The target was a DUF1492 domain-containing protein.

Target sequence: MTVKEFLNDVRRQHARVEACKERLKEIECEVISLKSPQLGDKIQSNSVKSLDEVICRLELKRAETSREFIRLMDMQDKAETLISCEKDHDRWSVLYRRYILNQKWEKIAAEINLDLRWIYRLHGQGLVDLENTPLKATIDM

Starting nanobody, numbered sequentially along the chain: QVQLQESGGGLVQAGGSLRLSCAASGSSVSDNPVTWYRQAPGKQREWVATMDPKGLTVYASSVEGRFTLSRDNAKNTVYLQMNSLKPEDTAVYYCNLEEDFDDYWGQGTQVTVSS

All structures and binding effects described here were predicted by computation, and none was measured in the laboratory.

## Step 1: positions 58 and 103

Swapping the nanobody's valine 58 to tyrosine in CDR2 and aspartate 103 to serine in CDR3 was predicted to diminish binding sharply. Val58 had rested against target Arg117, Tyr120 and Arg121. Asp103 had formed a salt bridge with target Lys4, touched Glu5 and hydrogen-bonded to Asn8. The variant could not be placed reliably on the target, and neither swap could be singled out. The starting nanobody remained the working design.

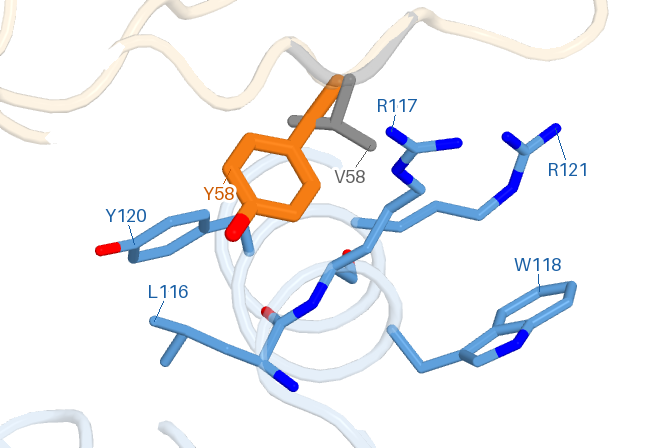
Valine 58 to tyrosine, overlaid on the earlier pose, with the old side chain gray, the new one orange and target residues including Arg117, Tyr120 and Arg121 blue. In every panel, a dashed line is a polar contact in that particular model; some don't hold up in repeat predictions, and the text doesn't count them.

## Step 2: position 59

Tyrosine 59 to lysine, in CDR2, greatly diminished predicted binding and was discarded. Tyr59 had hydrogen-bonded to target Arg121 through the backbone, and the lysine variant gave no dependable complex. That bond did not explain the loss, although added positive charge may have been unfavorable on a loop facing target arginines.

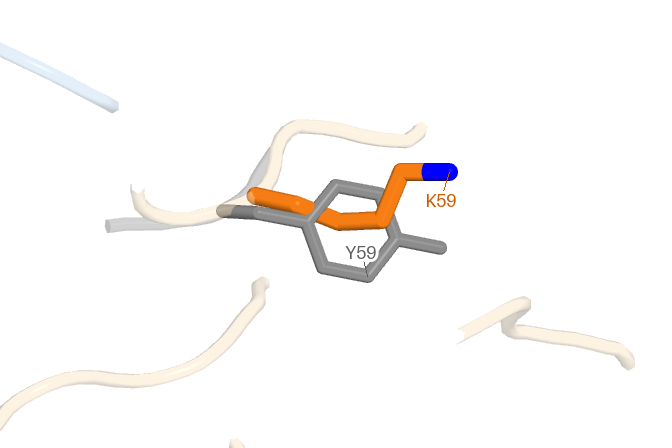
Tyrosine 59 to lysine, with no target residue near enough to be drawn.

## Step 3: position 56

With leucine 56 changed to threonine in CDR2, binding was predicted to diminish steeply. Leu56 had lain against target Leu116, Arg117 and Tyr120, whereas Thr56 no longer reached Leu116. The shorter, more polar side chain probably covered this hydrophobic patch less well. Leucine was retained.

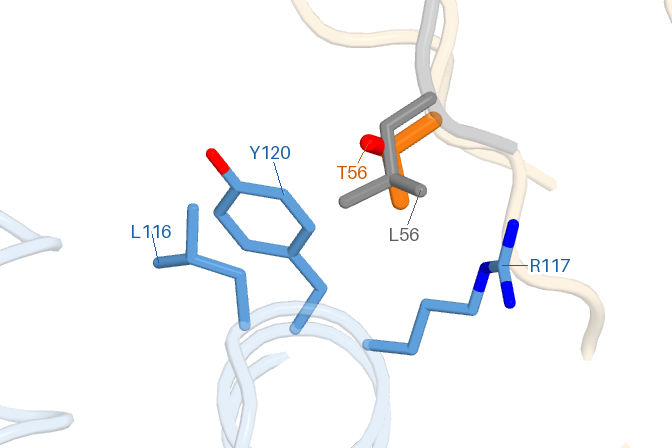
Leucine 56 to threonine beside target Leu116, Arg117 and Tyr120.

## Step 4: position 103

Aspartate 103 to arginine was predicted to diminish binding severely and was not kept. No credible bound arrangement emerged. Where aspartate had paired with target Lys4, a long cationic side chain plausibly brought repulsion and crowding.

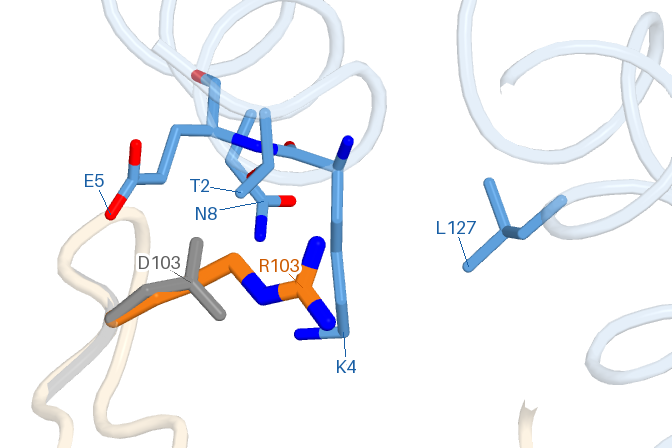
Aspartate 103 to arginine, overlaid on the earlier pose near target Lys4, Glu5 and Asn8.

## Step 5: position 56

Changing leucine 56 to aspartate strongly diminished predicted binding, so the working design stayed as it was. The variant's placement was uncertain. Despite the nearby target Arg117, a small charged group was probably a poor substitute for leucine's nonpolar contact with Leu116 and Tyr120.

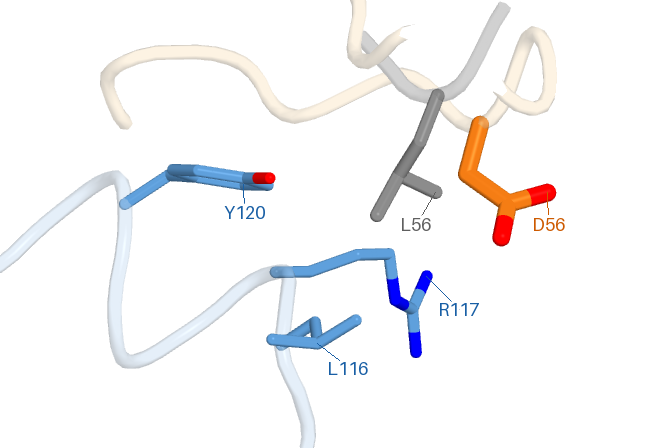
Leucine 56 to aspartate with target Leu116, Arg117 and Tyr120.

## Step 6: positions 100 and 101

Together, aspartate 100 to glycine and phenylalanine 101 to tyrosine, both in CDR3, were predicted to boost binding. Asp100 had made a backbone hydrogen bond to target Arg11, which Gly100 only grazed. Tyr101 preserved phenylalanine's packing against target Arg11, Arg12 and Ala15, and its backbone hydrogen bond to Arg12. These contacts neither accounted for the gain nor showed which swap produced it. Both entered the working design.

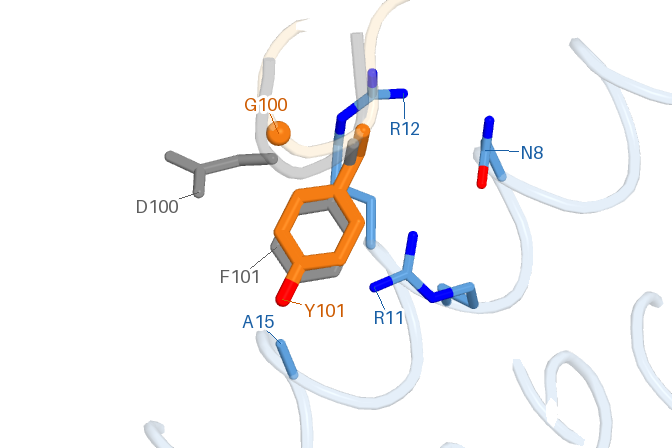
Aspartate 100 to glycine and phenylalanine 101 to tyrosine near target Asn8, Arg11, Arg12 and Ala15.

## Step 7: position 98

Glutamate 98 to isoleucine, in CDR3, was predicted to diminish binding greatly. The nanobody's Glu98 had formed salt bridges with target Lys4, Arg11 and Arg98, plus a hydrogen bond to Asn8. With isoleucine there was no reliable complex, probably because a hydrocarbon side chain left this basic cluster without its countercharge. Glutamate stayed.

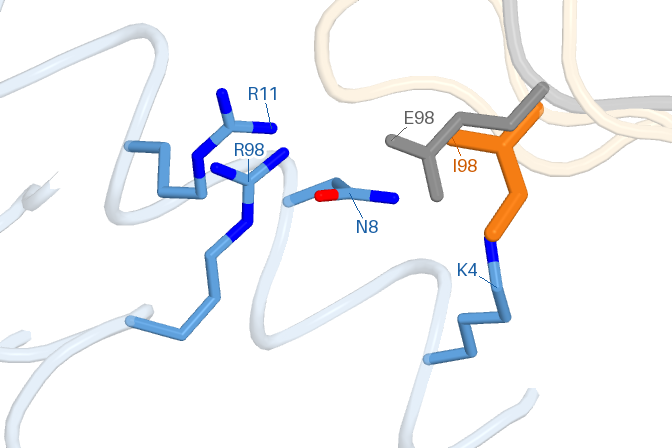
Glutamate 98 to isoleucine, overlaid on the earlier pose among target Lys4, Asn8, Arg11 and Arg98.

## Step 8: position 58

Made alone, valine 58 to tyrosine sharply diminished predicted binding and was dropped. The nanobody again lacked a well-defined placement. The space that valine filled against target Arg117, Tyr120 and Arg121 seemed too tight for an aromatic ring. This swap could therefore have sufficed for the loss in step 1.

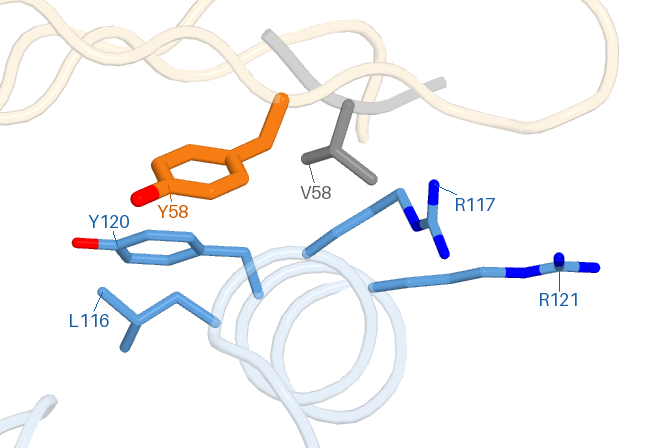
Valine 58 to tyrosine beside target Leu116, Arg117, Tyr120 and Arg121.

## Step 9: position 59

Tyrosine 59 to valine was predicted to boost binding and was carried forward. The backbone hydrogen bond to target Arg121 persisted, so the contacts offered no direct explanation. Valine favors extended backbones and may have steadied the strand presenting that bond, without introducing lysine's charge.

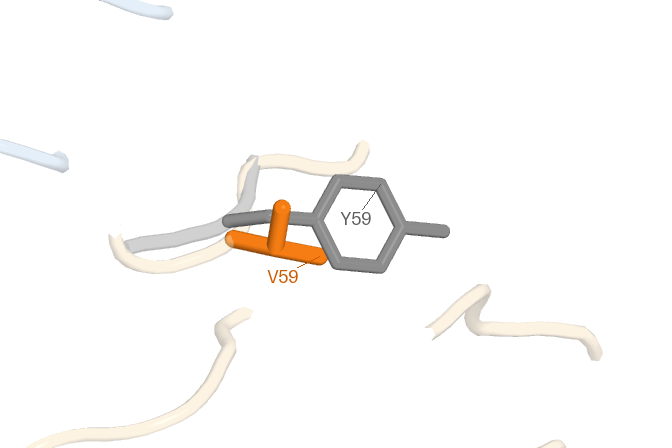
Tyrosine 59 to valine, with no target residue close enough to appear.

## Step 10: position 101

Returning tyrosine 101 to phenylalanine left predicted binding essentially unchanged, and the working design kept tyrosine. Either ring lay against target Arg11, Arg12 and Ala15, with the backbone bond to Arg12 intact. The hydroxyl thus appeared dispensable, suggesting that Gly100 had supplied the gain in step 6.

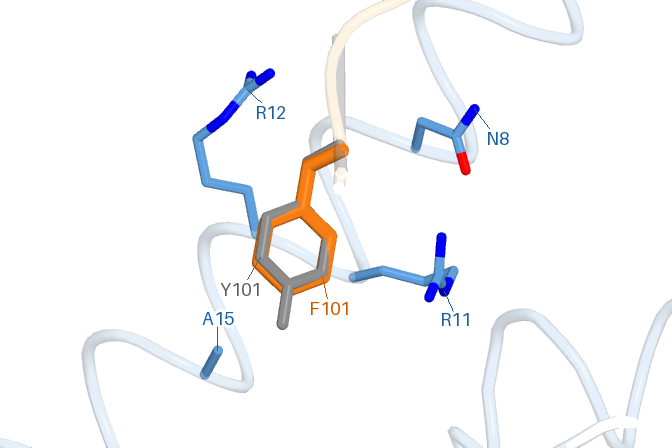
Tyrosine 101 to phenylalanine with target Asn8, Arg11, Arg12 and Ala15.

## Step 11: position 101

The swap of tyrosine 101 to glutamine was predicted to diminish binding severely and was set aside. Gln101 maintained the contacts with target Arg11 and Arg12 but lost Ala15. Elsewhere, nanobody Tyr37 and Asn96 parted from target Val128 and Lys4, respectively, and nanobody Lys54 lost a salt bridge to target Glu106. A flat ring at 101 may have helped seat the whole nanobody.

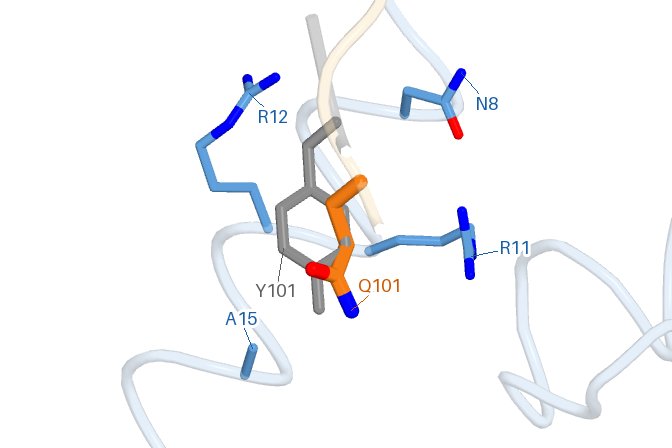
Tyrosine 101 to glutamine near target Asn8, Arg11, Arg12 and Ala15.

## Step 12: positions 102 and 103

Combining aspartate 102 to glutamate with aspartate 103 to serine in CDR3 greatly diminished predicted binding. The aspartates had formed salt bridges with target Arg12 and Lys4, respectively, and the variant yielded no trustworthy complex. Glutamate's extra length, serine's small polar side chain or both could have been responsible. Neither swap was adopted.

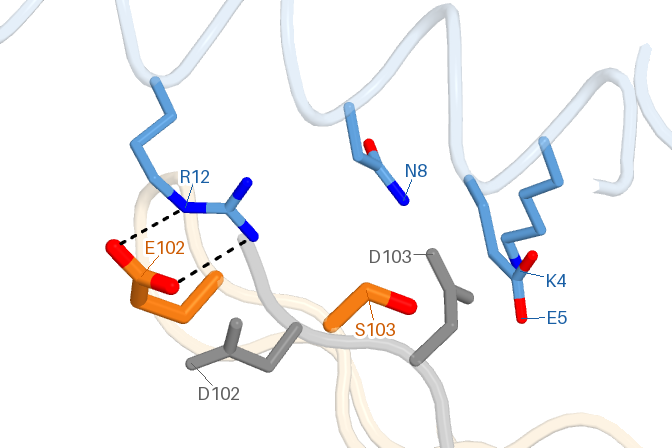
Aspartate 102 to glutamate and aspartate 103 to serine beside target Lys4, Glu5, Asn8 and Arg12.

## Step 13: positions 102 and 103

Aspartate 102 to asparagine, paired with aspartate 103 to valine, made little difference to predicted binding. Asn102 replaced the salt bridge to target Arg12 with a hydrogen bond, while Val103 nestled against target Lys4, Glu5 and Asn8 without aspartate's polar bonds. The bridge from nanobody Lys54 to target Glu106 also disappeared. Negative charge here seemed replaceable when other contacts compensated, but the working design retained both aspartates.

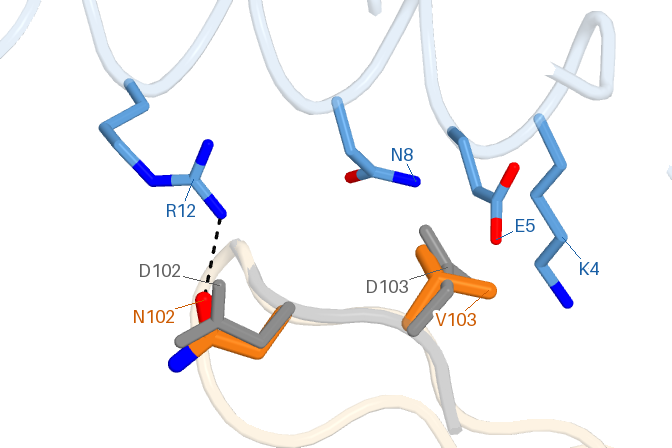
Aspartate 102 to asparagine and aspartate 103 to valine beside target Lys4, Glu5, Asn8 and Arg12.

## Step 14: position 33

In CDR1, proline 33 to methionine was predicted to boost binding, and it joined the working design. Proline had made no consistent contact, whereas Met33 reached the target's Trp105 and Tyr120. Fitting a flexible nonpolar side chain against these rings apparently outweighed the loss of the salt bridge between nanobody Lys54 and target Glu106.

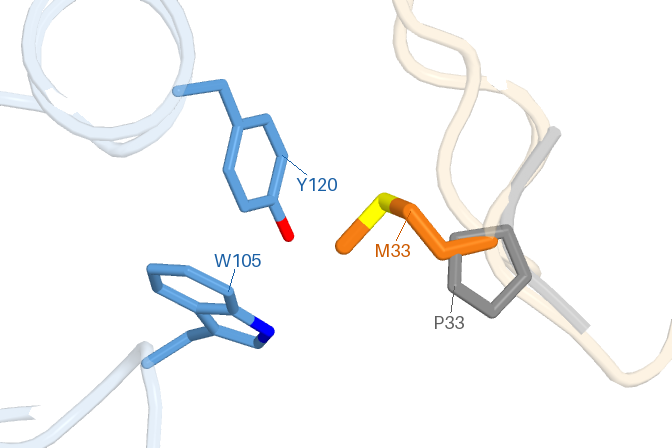
Proline 33 to methionine with target Trp105 and Tyr120.

## Step 15: positions 56 and 101

Leucine 56 to phenylalanine and tyrosine 101 to tryptophan were jointly predicted to diminish binding and were not kept. Phe56 touched target Leu116 but lost Arg117 and Tyr120. Trp101 exchanged target Arg11 for Asn8 while keeping Arg12 and Ala15, and the nanobody's framework Trp105 lost contact with target Thr2. Extra bulk may have disturbed the fit, but the two swaps were not tested separately.

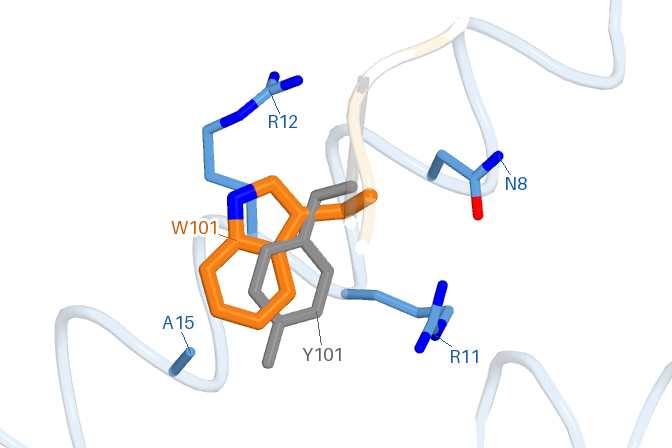
Tyrosine 101 to tryptophan near target Asn8, Arg11, Arg12 and Ala15.

## Final design and target preferences

The best design carried Met33, Val59, Gly100 and Tyr101, a combination predicted to boost binding greatly over the starting nanobody.

Final sequence: QVQLQESGGGLVQAGGSLRLSCAASGSSVSDNMVTWYRQAPGKQREWVATMDPKGLTVVASSVEGRFTLSRDNAKNTVYLQMNSLKPEDTAVYYCNLEEGYDDYWGQGTQVTVSS

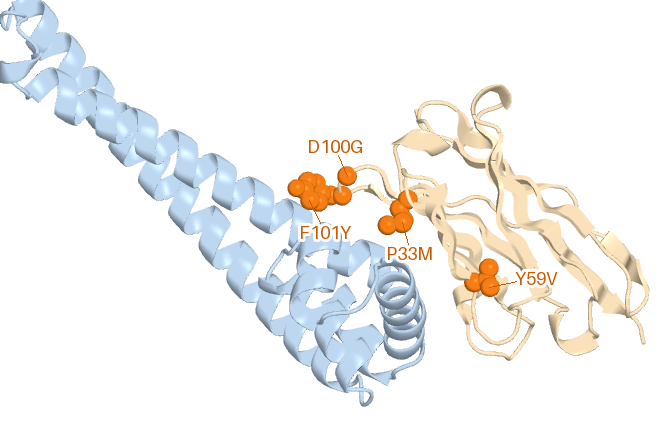
The final complex, with the target pale blue, the nanobody pale orange and side chains that differ from the start as orange spheres.

Against the target's basic N-terminal helix, the predictions favored an acidic side chain at nanobody position 98, glycine at 100 and a phenylalanine or tyrosine ring at 101. Aspartates suited 102 and 103, although asparagine and valine together served about equally well.

Around target Tyr120, they favored nonpolar side chains of moderate size: methionine at 33, leucine at 56 and valine at 58, with valine also preferred at 59. Nanobody Trp47, Asp52 and Glu64 contacted this region too, but were never varied.

The predictions argued against shorter polar residues at 56, a bulky ring at 58, positive charge at 59 or 103, a hydrophobic replacement for Glu98 and loss of the ring at 101. They also disfavored Glu102 with Ser103, and Phe56 with Trp101, though only as pairs.